Target, a plasmid stabilization protein from Devosiaceae: MRSVRWSNRADKSLASIFLYLARRNPEAAHAVTHRIVEAGDALGQHSTGRPGRLPHTYVKSLTDISYILSYRIEGRGAAETIVILDVLHSRRGRLPG

Starting antibody Fv: VH: QVQLVQSGAEVKKPGSSVKVSCKASGGSLSNYTISWVRQAPGQGLEWMGWIIPRYDIENYAQKFQGRVIITADESSNTAYMELNSLKSEDTAVYYCAKRDIKRDPETKGLYFGSEIIWGQGTMVTVSS VL: DIVLTQTPLSLPVSLGDQASISCRSSQSLLYRYGTNYLHWYLQKPGQSPKLLIYKASNRASGVPDRFSGSGSGTDFTLKISRVEAEDLGVYFCSQDAPGLPMTFGAGTKLELK

In silico complex, binder last:
Amino acid sequence: MRSVRWSNRADKSLASIFLYLARRNPEAAHAVTHRIVEAGDALGQHSTGRPGRLPHTYVKSLTDISYILSYRIEGRGAAETIVILDVLHSRRGRLPG
Amino acid sequence: QVQLVQSGAEVKKPGSSVKVSCKASGGSLSNYTISWVRQAPGQGLEWMGWIIPRYDIENYAQKFQGRVIITADESSNTAYMELNSLKSEDTAVYYCAKRDIKRDPETKGLYFGSEIIWGQGTMVTVSS
Amino acid sequence: DIVLTQTPLSLPVSLGDQASISCRSSQSLLYRYGTNYLHWYLQKPGQSPKLLIYKASNRASGVPDRFSGSGSGTDFTLKISRVEAEDLGVYFCSQDAPGLPMTFGAGTKLELK
């Protein structure tokens, strides 16, 4: 299993998503952020994303909840690391805090 | 023991600005949310906004949007609230208040501590 | 924003009386793991608010056991079993539900008859 690292930008996006959702439903906010984190961590097992719009990036769409993980793969072989670059809403992009 | 120490009282003229500081000791701002709450003489408490310094996320009450700027300087462990275009109605005691913030270990959502620590308050008087 | 409605707004008492203050929330404050994000404060003239009860029913450190909080969801009550002179002042309920602006009740002034 490759390690998964969440960039500072991705971590901020996840916090902003939680706060945005919690305004309406705190229970749903926990469920959605948990689903996003599980999906990002699962990329360490299998990198199932497709090439992104930017060079050297990949995207994993979470169509059930309308979020997109942007990531890259760093390193080679056994030293490969999945780096989550950002988390975006499929229609809104980056959420404000 | 965490303590919040605020800057001293200020007297301001209408149309000017005030910047109140809130220095934390006994803990790091990166582990807190910092709210700003004011109380006009004889009135109740009114939330103005907050900042989460670790994530540089801020949110403002609609009433104050466009007039208030909340910032944090982690190197000095100090939060700031700046209120612009002062009016006599802005005469109040201004409090900072902190709460711990952590990630939920299972969901990775945000978990807020139950203890709220208040600063001593800063009186801002706006008069001609 | 979550609106907190306190009743009564003024509560005249004699020392030794039992006092009861109500706080009603415009939406449920009962959240994950059974937690109610409703708190009670006492503010004396010229002082910052002092926490009495957190998460609906837990007494803060140093708060006498004559203070008790109860309720869940939208309806909450603070009780003082025997009012003492040091208990006089303004009582506020507050909420700090995750992701929402902190809001406060209008306050209940506990005062001598």

The site is mostly helical and spans target Asp11 to Val37, with residues numbered sequentially along each chain. The heavy chain covers the target's nonpolar Ala15, Phe18 and Leu19 and makes polar contacts with Asp11, His30, Thr33 and His34. The light chain meets target Arg23, Pro26, Glu27 and His30. All structures and outcomes here are computed, and would need confirming by experiment.

How does heavy-chain p.Tyr55Arg + p.Thr107Gly + light-chain p.Arg32Lys affect binding strength?

Prediction: Binding strength falls sharply. In the starting design, heavy-chain Tyr55 rests against target Lys12 and Ala15, heavy-chain Thr107 hydrogen-bonds to target His30, Thr33 and His34, and light-chain Arg32 contacts target Glu27 and His30. The variant cannot be placed reliably, so what becomes of these contacts is unknown. The starting design stays.

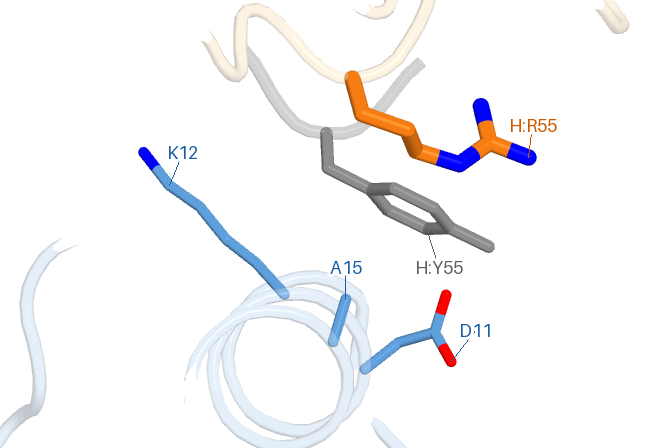
Heavy-chain p.Tyr55Arg overlaid on the earlier pose, with the old side chain gray, the new one orange, and target Asp11, Lys12 and Ala15 blue. Here and below, any dashes link polar atoms that lie close in one sampled model; the description keeps to bonds found in a majority of the models.

Is heavy-chain p.Glu106Lys + p.Lys108Gly + light-chain p.Arg32Ser affinity-enhancing, affinity-reducing or affinity-neutral?

Prediction: Affinity-enhancing. In CDR-L1, Ser32 gives up arginine's packing against target His30 but offers a side-chain hydrogen bond to target Glu27. In CDR-H3, position 106 remains peripheral, and Gly108 only grazes target Val37, where lysine had packed. Heavy-chain Tyr55 gains contact with target Asp11 and the heavy-chain Asp56 backbone bonds to target Lys12, although heavy-chain Arg103 loses its bond to the Asp11 backbone. Glycine may help the loop settle, but its share cannot be separated. All three replacements carry forward.

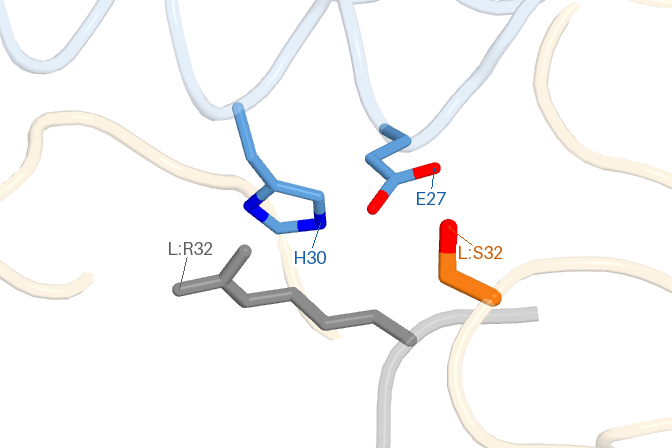
Light-chain p.Arg32Ser beside target Glu27 and His30.

Which word fits the binding of heavy-chain p.Tyr55Ala + p.Ile57Ser + p.Tyr111Phe: stronger or weaker?

Prediction: Much weaker than the best design so far. In CDR-H2, Ala55 touches target Ala15 and Ser16 but no longer Asp11 or Lys12, while Ser57 loses isoleucine's packing against target Lys12, Ala15 and Leu19. Heavy-chain Phe111 still meets target His30. Shrinking the CDR-H2 pair probably costs more than new contacts repay, even with a salt bridge from heavy-chain Arg54 to target Asp11.

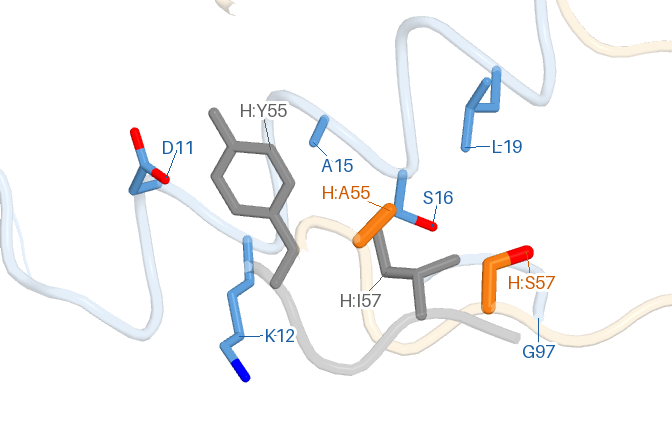
Heavy-chain p.Tyr55Ala + p.Ile57Ser near target Asp11, Lys12, Ala15, Ser16 and Leu19.

Weaker or stronger: the binder with heavy-chain p.Tyr55Phe + p.Asp56Ile + p.Gly108Ala + p.Gly109Ser?

Prediction: Far weaker. The replacements remove a hydroxyl and a negative charge near target Lys12, and add side chains to two glycines skimming target Thr33. Lost polarity or a stiffer loop could matter, but no dependable structure emerges to tell.

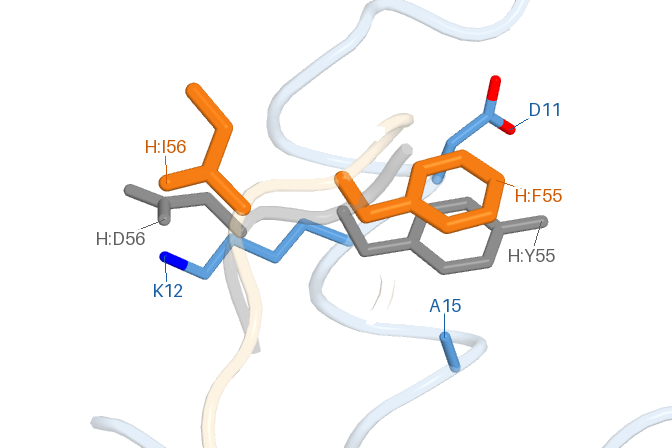
Heavy-chain p.Tyr55Phe + p.Asp56Ile overlaid on the earlier pose, with target Asp11, Lys12 and Ala15.

What happens to binding strength with heavy-chain p.Ile57Gln + p.Arg103Tyr + p.Thr107Ser + p.Tyr111Thr?

Prediction: It drops greatly. Heavy-chain Gln57 hydrogen-bonds to target Ser16, but Tyr103 trades the salt bridge with target Asp11 for packing against target Leu14. Heavy-chain Ser107 loses the backbone bonds to target Thr33 and His34, and Thr111 leaves target His30. The antibody shifts, and its new contacts apparently cannot replace these CDR-H3 anchors.

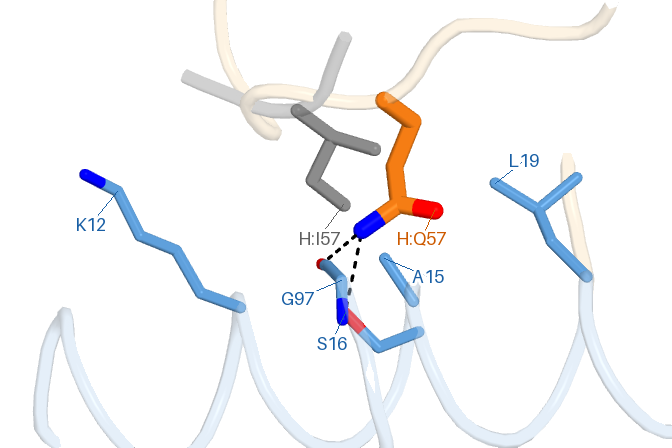
Heavy-chain p.Ile57Gln among target Lys12, Ala15, Ser16 and Leu19.

Does heavy-chain p.Tyr55Met + p.Arg103Glu + p.Phe112Ala enhance affinity, reduce it or leave it alone?

Prediction: It greatly reduces affinity. Aromatic rings disappear from beside target Ala15 and Phe18, and a negative charge replaces the salt-bridge partner of target Asp11. Repulsion is plausible, though the modelled complex is too uncertain to show it.

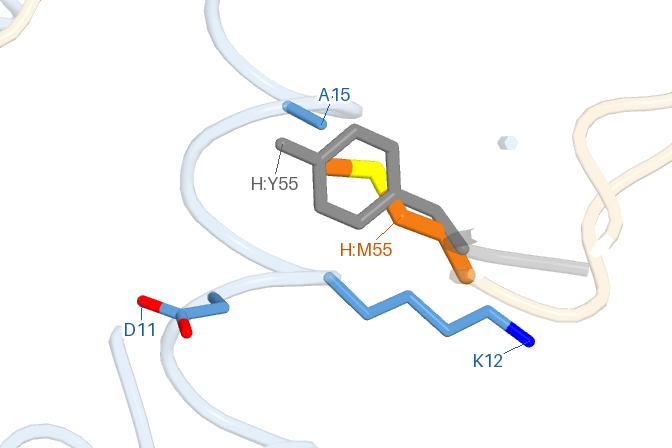
Heavy-chain p.Tyr55Met overlaid on the earlier pose, with target Asp11, Lys12 and Ala15.

Is stronger or weaker the word for heavy-chain p.Lys106Asp + p.Thr107Val + p.Gly108Lys?

Prediction: Weaker, by a wide margin. Heavy-chain Asp106 makes no lasting contact, Lys108 only brushes target Val37 and Asp41, and Val107 loses the backbone bonds to target Thr33 and His34. The antibody shifts, and heavy-chain Leu110 parts from target Leu19. Valine resembles threonine in shape but lacks its hydroxyl, so shape alone may not hold this loop in place.

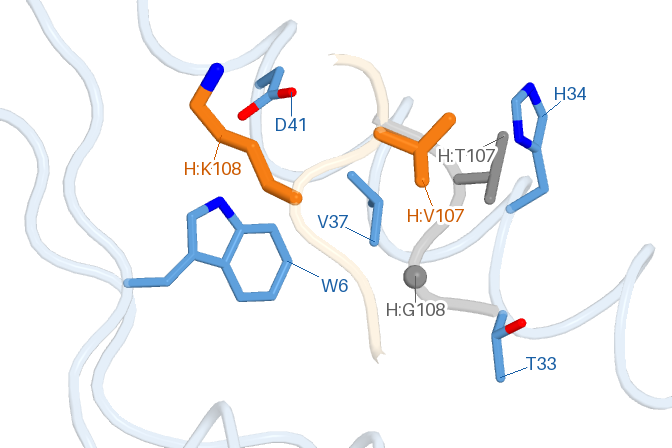
Heavy-chain p.Thr107Val + p.Gly108Lys near target Thr33, His34, Val37 and Asp41.

Weaker or stronger: the binder with light-chain p.Tyr31Trp + p.Ser32Gln + p.Pro98Leu?

Prediction: Neither; about equal. Light-chain Trp31 still lies against target Pro26, Gln32 bonds to target His30 in place of Glu27, and Leu98 in CDR-L3 reaches target Phe18. Heavy-chain Asp56 loses its bond to target Lys12. Gains and losses seem to cancel, and the replacements are not kept.

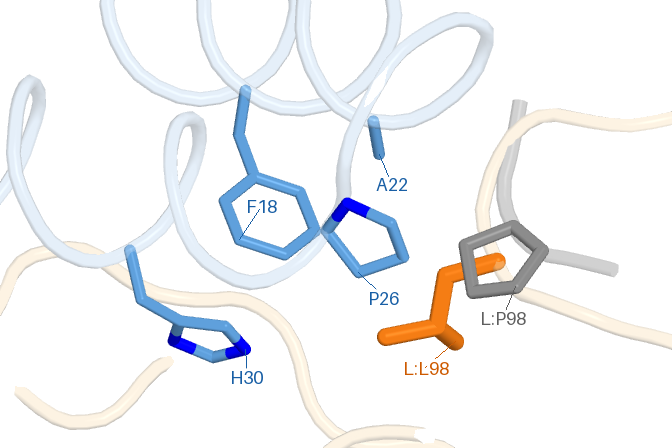
Light-chain p.Pro98Leu with target Phe18, Ala22, Pro26 and His30.

How does binding strength respond to heavy-chain p.Arg103Lys + p.Gly109Glu + p.Phe112Leu?

Prediction: It decreases steeply. Lysine keeps the charge that pairs with target Asp11 but changes its reach, glutamate adds bulk and charge near target Phe18, His30 and Thr33, and leucine replaces a ring lightly touching target Phe18 and Leu19. Crowding at heavy-chain position 109 is one possibility, but the variant's placement is unreliable.

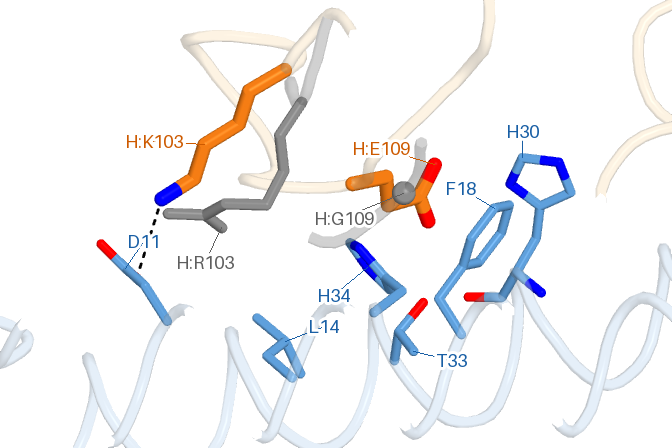
Heavy-chain p.Gly109Glu + p.Arg103Lys with target Asp11, Phe18, His30 and Thr33.

Where does heavy-chain p.Tyr55Asp + p.Gly108Ser + p.Phe112Ser + light-chain p.Ser32Arg belong: affinity-enhancing, affinity-reducing or affinity-neutral?

Prediction: Strongly affinity-reducing. The antibody sits differently, with heavy-chain Asp55 and Ser112 making no steady contact. Heavy-chain Ser108 meets target His34 and Val37, and light-chain Arg32 forms a salt bridge with target Glu27. These gains may be outweighed by exchanging a well-packed ring for an acid near target Asp11.

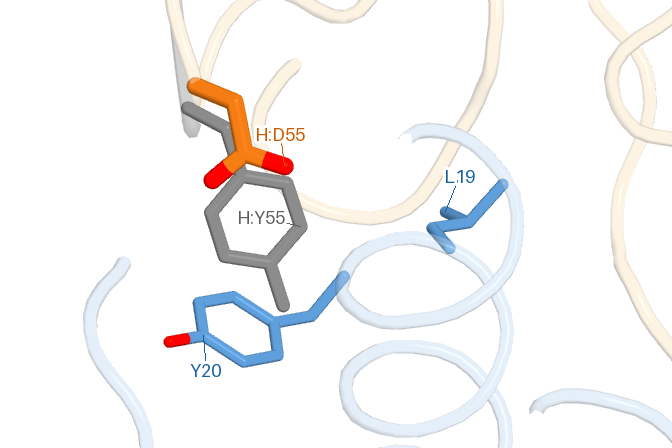
Heavy-chain p.Tyr55Asp with target Leu19 and Tyr20, the old binder overlaid on the new pose.

Which describes binding with heavy-chain p.Lys106Glu + p.Thr107Val + p.Gly108Lys + light-chain p.Ser32Arg: stronger or weaker?

Prediction: Much weaker. This trial amounts to the starting sequence with heavy-chain Val107, which keeps a backbone bond to target Thr33 and meets Phe18 but loses the bond to His34. Its restored neighbours contact target His30, His34 and Val37. However, the antibody shifts, heavy-chain Ile57 leaves target Lys12 and Ala15, and light-chain position 32 leaves target Glu27. Local gains seem to come at the expense of the wider fit.

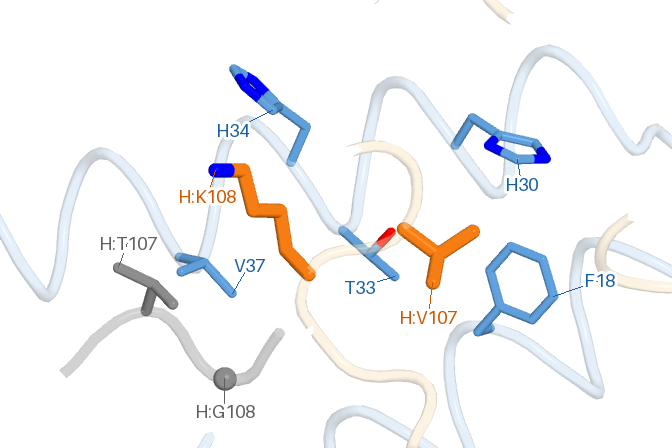
Heavy-chain p.Thr107Val + p.Gly108Lys with target Phe18, Thr33, His34 and Val37, the old binder overlaid on the new pose.

Weaker or stronger: the binder with heavy-chain p.Pro105Tyr + p.Gly108Thr + light-chain p.Tyr31Arg?

Prediction: Weaker. Heavy-chain Tyr105 and Tyr55 gain hydrogen bonds to target Asp11, heavy-chain Thr108 makes only glancing contact, and light-chain Arg31 stays against target Pro26. Meanwhile heavy-chain Asp56 and Ile57 lose their hold on target Lys12, and heavy-chain Thr107 its bond to target Thr33. The added bonds apparently do not cover those losses.

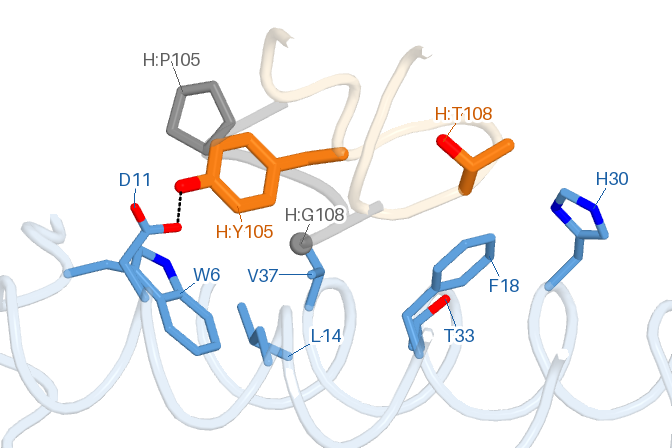
Heavy-chain p.Gly108Thr + p.Pro105Tyr with target Asp11, His30, Thr33 and Val37, the old binder overlaid on the new pose.

What does heavy-chain p.Leu29Ile + p.Pro53Ser + light-chain p.Tyr31Asn + p.Tyr33Asp do to binding strength?

Prediction: Binding strength is essentially unaffected. Light-chain Asn31 touches target Pro26 more lightly than tyrosine does, and the other three positions have no persistent contact before or after, which probably explains the indifference. The best design so far stays.

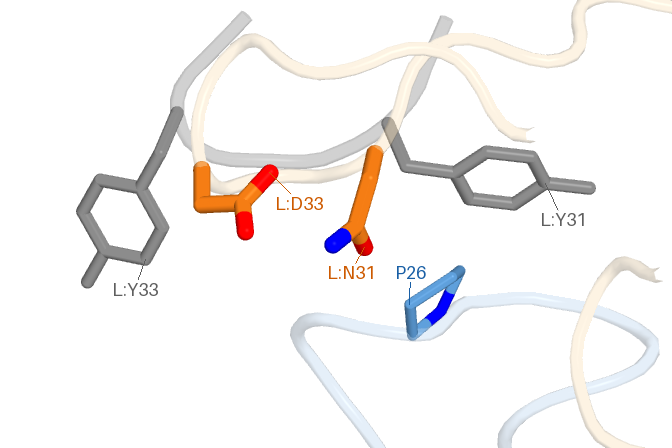
Light-chain p.Tyr31Asn + p.Tyr33Asp beside target Pro26.

Is heavy-chain p.Asn31Asp + light-chain p.Tyr31Leu + p.Tyr33Asp + p.Leu100Glu affinity-enhancing, affinity-reducing or affinity-neutral?

Prediction: Affinity-enhancing. In CDR-L3, Glu100 preserves leucine's packing against target Arg23 and adds a salt bridge to it. Light-chain Leu31 and Asp33 both rest against target Pro26, light-chain Ser32 gains a bond to the target Glu27 backbone, and heavy-chain Asp31 remains off the interface. The charge pair is a likely contributor, though this trial does not isolate it. All four replacements carry forward.

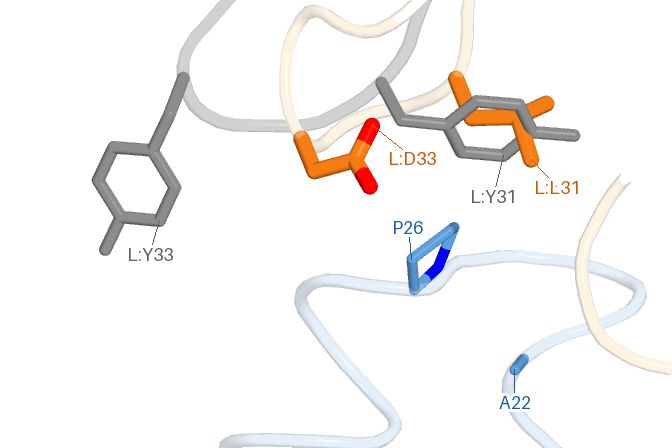
Light-chain p.Tyr31Leu + p.Tyr33Asp beside target Ala22 and Pro26.

Which word suits heavy-chain p.Ile57Leu + p.Thr107Pro + light-chain p.Asp33Tyr: stronger or weaker?

Prediction: Far weaker. The replacements alter side chains lying against target Lys12, Ala15, Leu19 and Pro26. Proline also removes an amide hydrogen and constrains the backbone that bonds to target Thr33 and His34. That could disrupt the anchor, but there is no trustworthy pose to check.

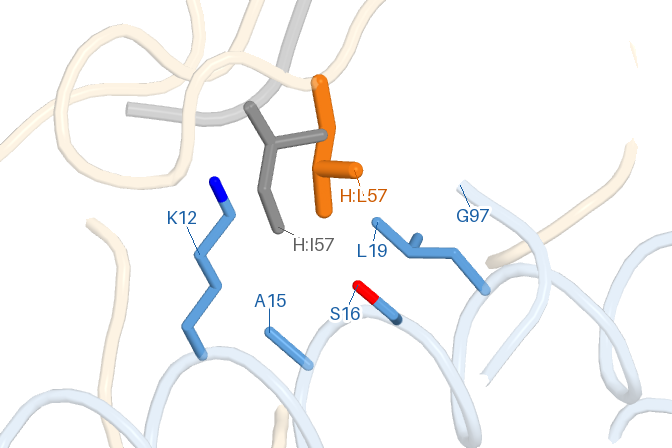
Heavy-chain p.Ile57Leu among target Lys12, Ala15, Ser16 and Leu19.

Weaker or stronger: the binder with heavy-chain p.Arg103Ser + p.Leu110Phe + p.Tyr111Glu + light-chain p.Glu100Leu?

Prediction: Much weaker. The salt bridges to target Asp11 and Arg23 vanish. Heavy-chain Phe110 keeps target Ala15 and Phe18 but loses Leu19, heavy-chain Glu111 leaves target His30, and the unchanged heavy-chain Thr107 loses its backbone bonds. The damage is probably cumulative.

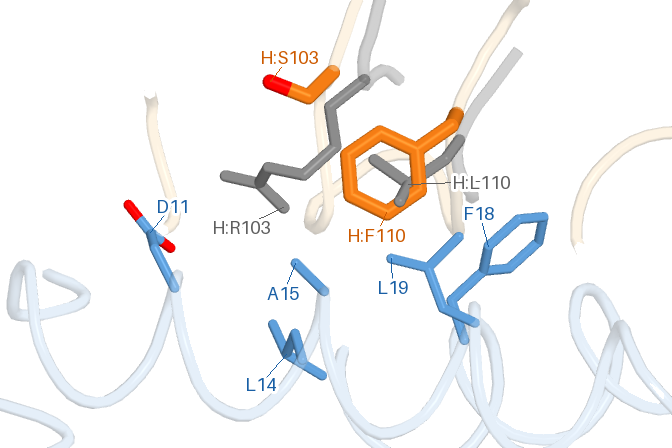
Heavy-chain p.Leu110Phe + p.Arg103Ser with target Asp11, Leu14, Ala15, Phe18 and Leu19.

The overall best design carries heavy-chain p.Asn31Asp + p.Glu106Lys + p.Lys108Gly + light-chain p.Tyr31Leu + p.Arg32Ser + p.Tyr33Asp + p.Leu100Glu. Its interface is confidently modelled, and it is predicted to bind far better than the start.

Its sequence: VH: QVQLVQSGAEVKKPGSSVKVSCKASGGSLSDYTISWVRQAPGQGLEWMGWIIPRYDIENYAQKFQGRVIITADESSNTAYMELNSLKSEDTAVYYCAKRDIKRDPKTGGLYFGSEIIWGQGTMVTVSS VL: DIVLTQTPLSLPVSLGDQASISCRSSQSLLLSDGTNYLHWYLQKPGQSPKLLIYKASNRASGVPDRFSGSGSGTDFTLKISRVEAEDLGVYFCSQDAPGEPMTFGAGTKLELK

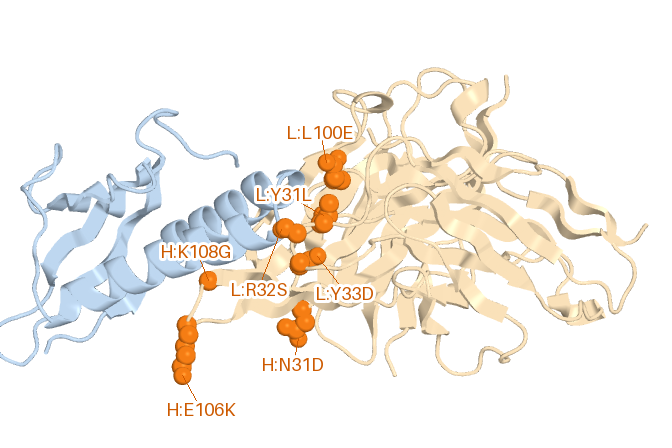
The whole final complex, with the target pale blue, the binder pale orange and side chains that differ from the start as orange spheres.

Against this target, the predictions favor preserving the heavy-chain core. That means aromatic Tyr55 and nonpolar Trp50, Ile57 and Leu110 over the patch around target Ala15, Phe18 and Leu19, Arg103 paired with target Asp11, and a ring at position 111 against target His30. They also favor heavy-chain Thr107, bonded through its backbone to target Thr33 and His34 and followed by two glycines. Every variant that replaces heavy-chain Tyr55, Ile57, Arg103 or Thr107 fares far worse, even with a similar residue, although other replacements always accompany these.

The light chain appears more adaptable. There the predictions favor packing from positions 31 and 33 against target Pro26, with no ring required, a small hydrogen-bonding Ser32 near target Asn25 and Glu27, and an acidic Glu100 facing target Arg23. They argue against shrinking the CDR-H2 packing residues, adding side chains to those two CDR-H3 glycines, or gaining a new polar contact at the cost of the existing anchors.